# Editing a minibinder against an ArsR family regulator

The target is a bacterial DNA-binding transcriptional regulator of the ArsR family.

Target sequence: MRRDVFQAIADPTRREILNMIATQSLNLNTVAGNFEISRPAISKHIKILMECGLINIKQQGRERICEARLEKLNEVAEWIEQYKVFWTSKLDALETFLAKDAEESITSQSPSTPIVKSAKIKTKSKNQ

Starting 63-residue minibinder: MAEEFRRYLLRLKAEFDEILRRIKVLLDNAEAAGKPDDAREYRDMYAELGMEREIVAFIIKAQ

Predicted starting complex, target first:
Amino acid sequence: MRRDVFQAIADPTRREILNMIATQSLNLNTVAGNFEISRPAISKHIKILMECGLINIKQQGRERICEARLEKLNEVAEWIEQYKVFWTSKLDALETFLAKDAEESITSQSPSTPIVKSAKIKTKSKNQ
Amino acid sequence: MAEEFRRYLLRLKAEFDEILRRIKVLLDNAEAAGKPDDAREYRDMYAELGMEREIVAFIIKAQ
């Protein structure tokens, strides 16, 4: 559910559709008429938004009315937080590795023969 | 839609901006060191995270 909403709003066209109807309900033809892409392409975007619950379409007489259901967006906050945690951890590890690698390149410029099992000692990876 | 949630999202966006800044430093350093494979990897990371930040920005606007 939250992943489907996240993926649905990753597309900028679908975000524009939601922005258009965020403050008002519009008929389907009016929504489609505001985009320069083909009618089948807009219909596909609408279907994706409807299937994940971000819009509702109601028949009112002869018109189909698009209504935004933006409360579903609140459901993705925890998912987005997990992405933030993932990226923070990835960068922390990478920066630590690069700082350690740079020190080893400077300090481990072959002092002399690696007499003792220097490969184990010189890994320095145990230091950080 | 609580004002507290909007403030939470603003803090979340700021954290993504900081992560993007950290990636930019890695990218700049890789370019300066002449490491094009690393630079390409960091550009891909920057682009991916940038998309996620844009999603947070959209959700903030929708509040």

The binder lays two helices across a largely helical site. Helix 1 runs from target Asn74 to Glu95, meeting both charged and hydrophobic side chains. Helix 2 returns past target Trp87 and Tyr83 to a hydrophobic patch that includes target Phe6, Ile9, Leu18 and Leu73.

All structures and outcomes here are computed, and none has been confirmed by experiment. Each design edits the incumbent, the best design so far, and is compared with it.

## p.Lys61Arg

Binder Lys61, near the end of helix 2, only grazes target Asn19. The predicted call is that p.Lys61Arg does essentially nothing to binding. Arginine keeps both the positive charge and the marginal contact, and the incumbent stays.

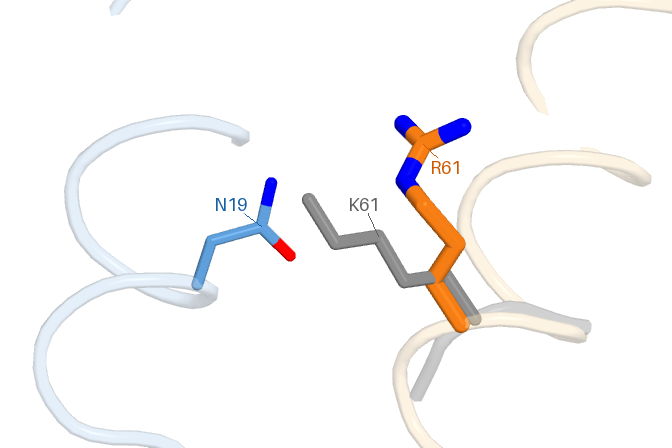
The p.Lys61Arg site, with the old side chain gray, the new one orange and target Asn19 blue. Dashes in these pictures mark polar contacts in a single prediction; the text follows the consensus of the predictions, so the two can differ.

## p.Arg22Tyr

In helix 1, binder Arg22 rests against target Leu91 and forms salt bridges with target Asp92 and Glu95. The computed binding call for p.Arg22Tyr is a loss. The variant cannot be placed reliably, but a neutral ring cannot replace those charge pairs, a likely cause. Arg22 stays.

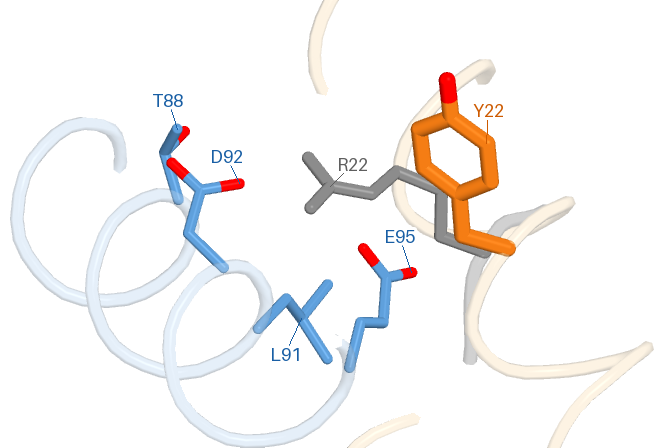
The p.Arg22Tyr variant laid onto the earlier design's pose, with target Leu91, Asp92 and Glu95.

## p.Ile59Tyr

Binder Ile59, in helix 2, sits among target Ile9, Leu73 and Val76. Against the target, the p.Ile59Tyr variant is predicted to perform worse than the incumbent. Its pose is uncertain, though a bulky ring may fit poorly among these aliphatic side chains. Ile59 is retained.

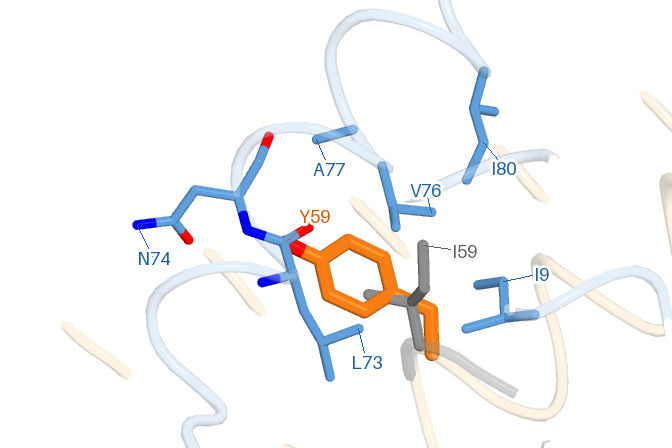
The p.Ile59Tyr site with target Ile9, Leu73 and Val76.

## p.Phe58Leu

From helix 2, binder Phe58 reaches target Ile9, Arg15, Leu18, Asn19 and Leu73. Applied to this binder, p.Phe58Leu is predicted to be neutral for binding. Leucine holds only target Leu18 and Asn19, and binder Ile55 loses target Phe6 and Ala10, while binder Ala62 gains target Leu70. A smaller hydrophobic residue apparently suffices, but the incumbent keeps Phe58.

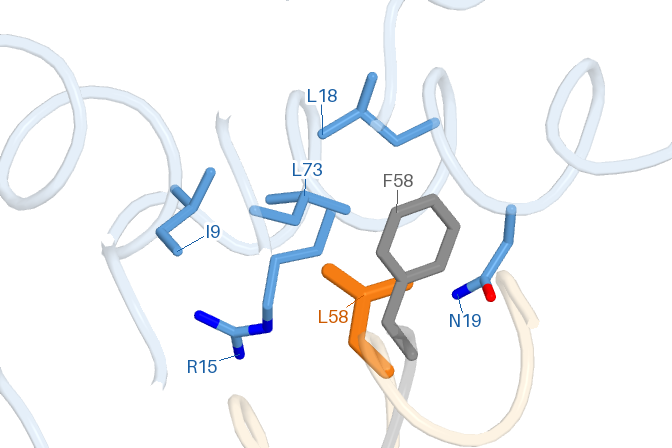
The p.Phe58Leu site with target Ile9, Arg15, Leu18, Asn19 and Leu73.

## p.Glu54Ile

Binder Glu54, in helix 2, brushes target Arg15. If p.Glu54Ile is made, binding is expected to be better. Isoleucine has the same faint contact, so the local picture does not explain the gain. Elsewhere, binder Ile19, Leu49 and Met51 pick up target Lys84, Tyr83 and Ala10, respectively, suggesting that the helices settle more closely. This design becomes the incumbent.

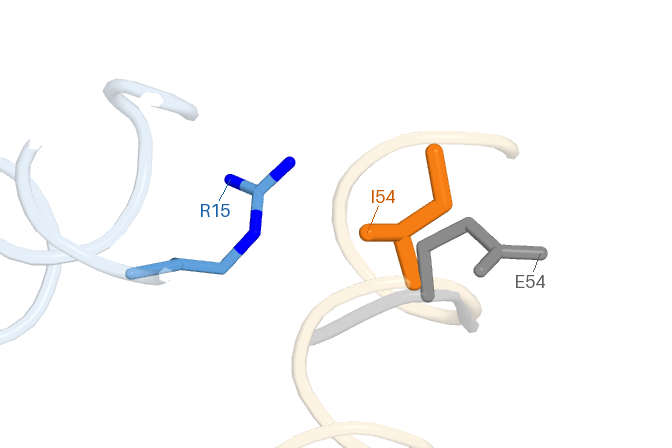
The p.Glu54Ile site with target Arg15.

## p.Tyr8Thr

In helix 1, binder Tyr8 hydrogen-bonds to target Glu81. The prediction is that p.Tyr8Thr reduces binding. Threonine has a hydroxyl too, but makes no lasting target contact, probably because it is too short. Binder Leu49, Ile55 and Phe58 also lose some packing. Tyr8 stays.

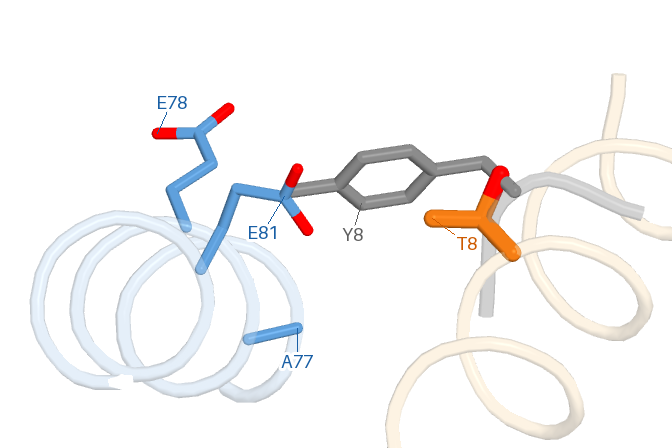
The p.Tyr8Thr site with target Ala77, Glu78 and Glu81.

## p.Phe58Gln

The ring of binder Phe58 lies against target Ile9, Leu18 and Leu73, as well as target Arg15 and Asn19. The modelled binding call for p.Phe58Gln is a large loss, and no dependable pose emerges. Since leucine is tolerated here, the likely problem is a polar amide on a mostly hydrophobic patch. The edit is dropped.

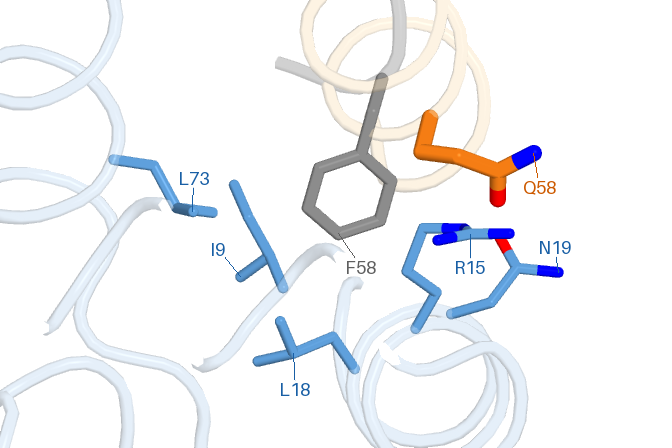
The p.Phe58Gln site with target Ile9, Arg15, Leu18, Asn19 and Leu73.

## p.Leu49Ala

Midway along helix 2, binder Leu49 contacts target Tyr83 and Trp87. The p.Leu49Ala variant is predicted to perform far better than the incumbent, and replaces it.

Alanine still touches target Trp87, which gains packing from binder Phe16 and a hydrogen bond from binder Glu52. Binder Met45 picks up target Lys90, although binder Glu48 loses a hydrogen bond to target Tyr83. A small side chain plausibly lets the large indole ring nestle between the binder's helices.

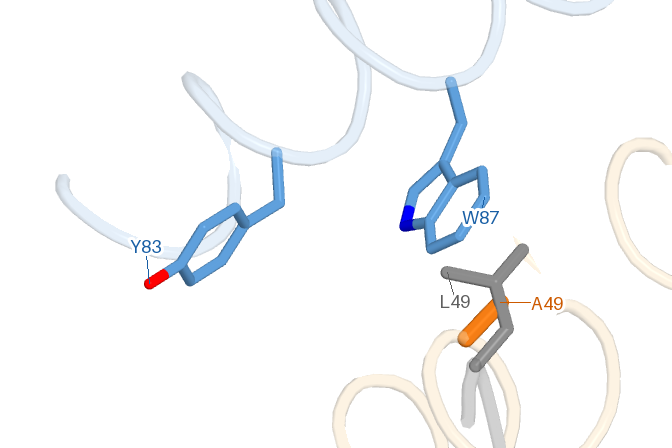
The p.Leu49Ala site with target Tyr83 and Trp87.

## p.Lys61Arg on the current incumbent

With Ile54 and Ala49 in the binder, its Lys61 still only skims target Asn19. In this setting, p.Lys61Arg is predicted to be neutral for binding. Arginine finds no stable partner, suggesting that its broader charged group adds little. Lys61 remains.

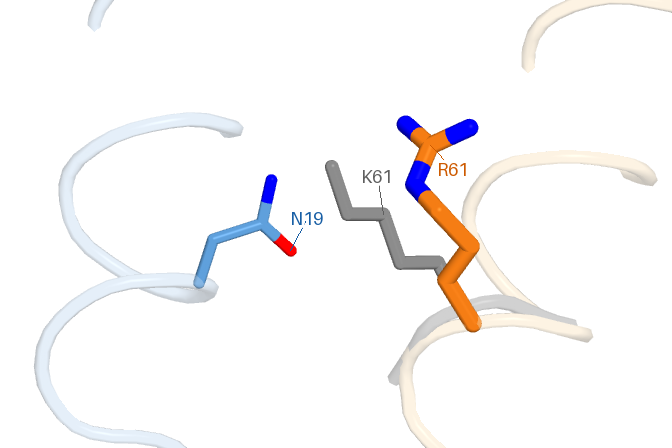
The p.Lys61Arg site with target Asn19.

## p.Ile59Phe

Binder Ile59 now lies against target Leu73, Val76 and Ala77. With p.Ile59Phe, binding is expected to be much poorer. The ring touches target Ile9, Leu73 and Val76, so the contacts alone do not explain the drop. As tyrosine also fares badly, ring size or shape is a likelier cause than polarity. Ile59 stays.

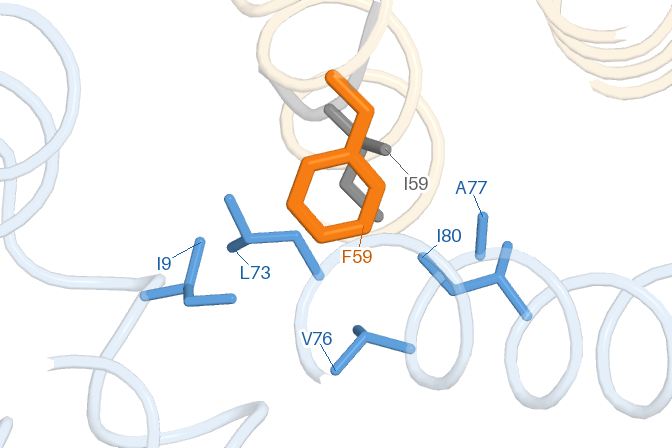
The p.Ile59Phe site with target Ile9, Leu73, Val76 and Ala77.

## p.Ile55Trp

In helix 2, binder Ile55 meets target Phe6, Ile9 and Ile80. The predicted call is that p.Ile55Trp weakens binding. Tryptophan keeps those partners and adds target Leu54, Leu73 and Val76. Binder Leu26 and Tyr42 also gain target Leu94, and binder Gln63 hydrogen-bonds to target Asn74. The added contacts leave the loss unexplained, though accommodating such bulk may strain the fit. Ile55 is kept.

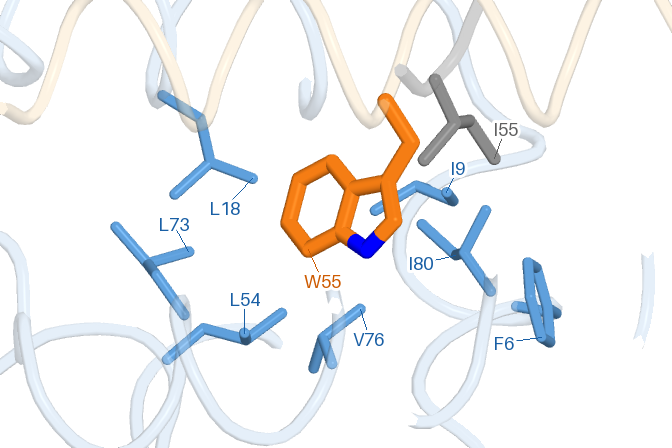
The p.Ile55Trp site with target Phe6, Ile9, Leu54, Leu73, Val76 and Ile80.

## p.Ala62Val

At the tip of helix 2, binder Ala62 makes glancing contact with target Leu70 and Leu73. The computed binding call for p.Ala62Val is a gain. Valine presses against target Asn19, Ala22 and Leu70, while binder Met51 gains target Phe6 and binder Lys61 settles on target Asn19. The extra methyl groups probably fill spare room at the rim. The edit is carried forward.

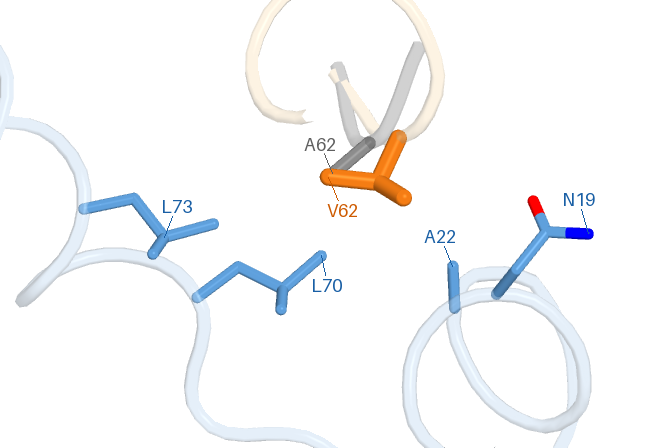
The p.Ala62Val site with target Asn19, Ala22, Leu70 and Leu73.

## p.Lys35Thr

Binder Lys35, in the loop between the helices, leans on target Lys120. The p.Lys35Thr variant is predicted to perform on par with the incumbent. Threonine gives up that contact, implying that this meeting of loops contributes little. The incumbent stands.

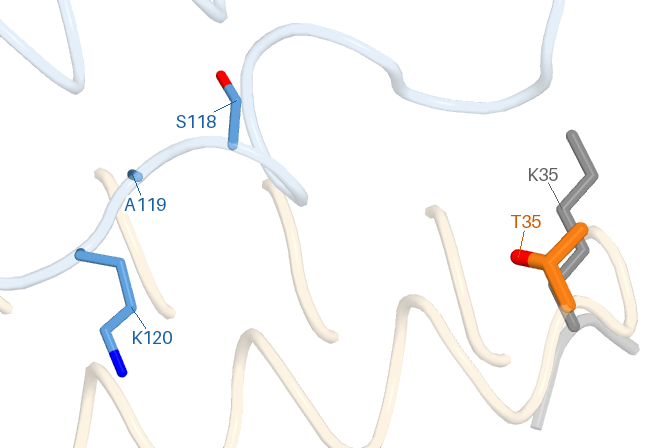
The p.Lys35Thr site with target Ser118, Ala119 and Lys120.

## p.Ala49Ile

Binder Ala49 sits against target Trp87. Applied to the incumbent, p.Ala49Ile is predicted to be detrimental to binding. Isoleucine keeps that contact, but binder Phe16 loses target Tyr83 and Trp87. Like leucine, it may act as a wedge that holds neighbouring residues off the target. Ala49 stays.

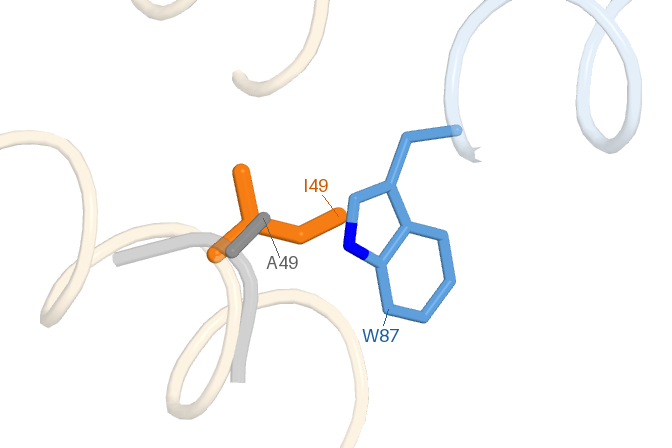
The p.Ala49Ile site with target Trp87.

## p.Asp38Asn

Early in helix 2, binder Asp38 grazes target Ile121. If p.Asp38Asn is made, binding is expected to be comparable. Asparagine has no persistent target contact, and the negative charge seems dispensable. The edit is not adopted.

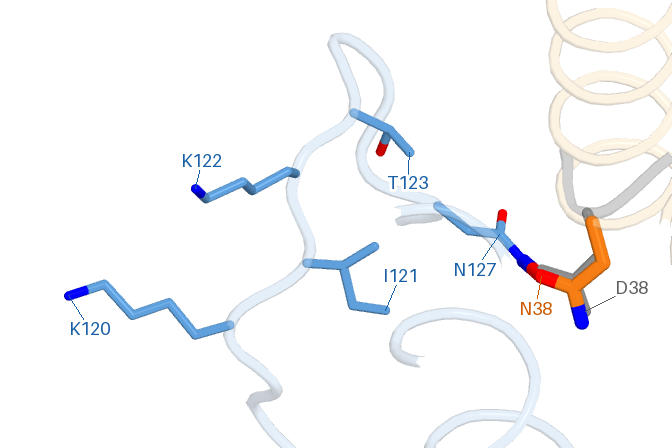
The p.Asp38Asn site with target Lys120, Ile121 and Lys122.

## p.Glu41Ile

Binder Glu41, a turn further along, only just reaches target Lys124. The prediction is that p.Glu41Ile leaves binding about the same. Isoleucine does not engage the target steadily, and the original opposite charges were probably too loosely paired to matter. Glu41 remains.

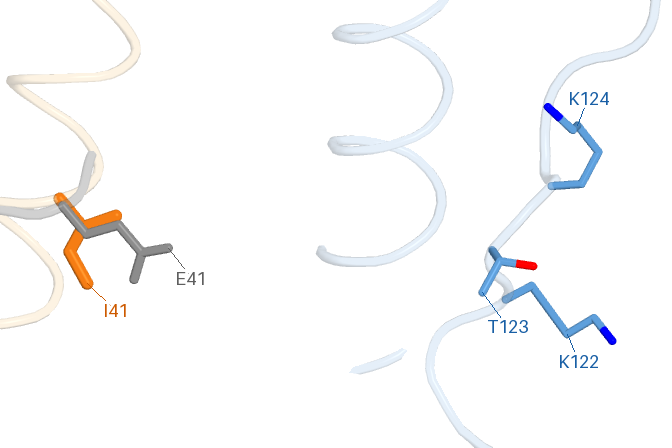
The p.Glu41Ile site with target Lys122, Thr123 and Lys124.

## p.Leu9Phe

In helix 1, binder Leu9 lightly brushes target Ala77. The modelled binding call for p.Leu9Phe is a loss. The ring rests on target Ala77 and binder Glu52 gains target Ile80, but binder Leu12 loses target Glu81 and binder Met51 loses target Phe6. Binder Glu15 also moves away from the like charge of target Glu81. The ring may nudge the binder aside at a cost that outweighs this relief. Leu9 stays.

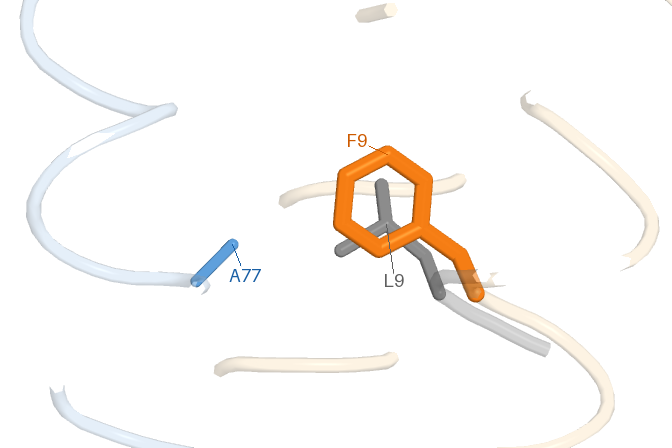
The p.Leu9Phe site with target Ala77.

## p.Glu52Trp

Binder Glu52, in helix 2, touches target Phe6 and Tyr83 and hydrogen-bonds to target Trp87. The p.Glu52Trp variant is predicted to perform far worse than the incumbent. Tryptophan contacts target Phe6, Ile80 and Tyr83 without that hydrogen bond. Binder Phe16 loses target Tyr83 and Trp87, and binder Lys61 loses target Asn19. Both the missing acceptor and the added bulk probably contribute. Glu52 is retained.

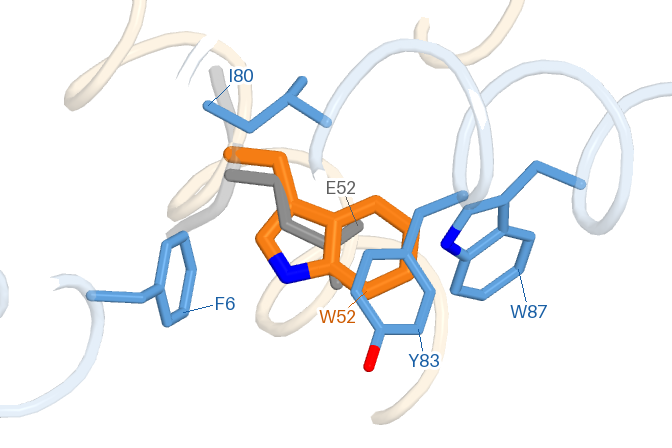
The p.Glu52Trp site with target Phe6, Ile80, Tyr83 and Trp87.

## p.Leu49Ala/p.Glu54Ile/p.Ala62Val

The best design overall carries p.Leu49Ala/p.Glu54Ile/p.Ala62Val. It is predicted to bind far better than the start, and its interface is modelled with confidence.

Final sequence: MAEEFRRYLLRLKAEFDEILRRIKVLLDNAEAAGKPDDAREYRDMYAEAGMERIIVAFIIKVQ

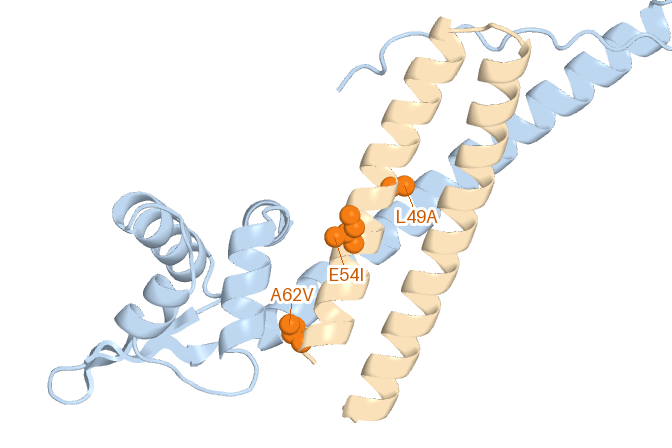
The whole final complex, with the target pale blue, the binder pale orange and the side chains that differ from the start as orange spheres.

## What this target wants from a binder

The predictions favor a close fit around target Trp87, with a small residue at binder position 49, binder Phe16 packed alongside and a hydrogen bond from binder Glu52. Leucine or isoleucine at 49 and tryptophan at 52 are best avoided.

Further along the binder's helix 2, they favor hydrophobic side chains of suitable size: isoleucine at 55 and 59, phenylalanine or leucine at 58, and valine at 62. Isoleucine is also preferred to glutamate at 54, apparently indirectly. The aromatic replacements at 55 and 59 are disfavored, even when they add contacts, as is polar glutamine at 58.

On helix 1, the predictions favor keeping binder Tyr8 within reach of target Glu81, binder Arg22 paired with target Asp92 and Glu95, and leucine rather than phenylalanine at binder position 9. The edits at peripheral binder positions 35, 38, 41 and 61 make little computed difference.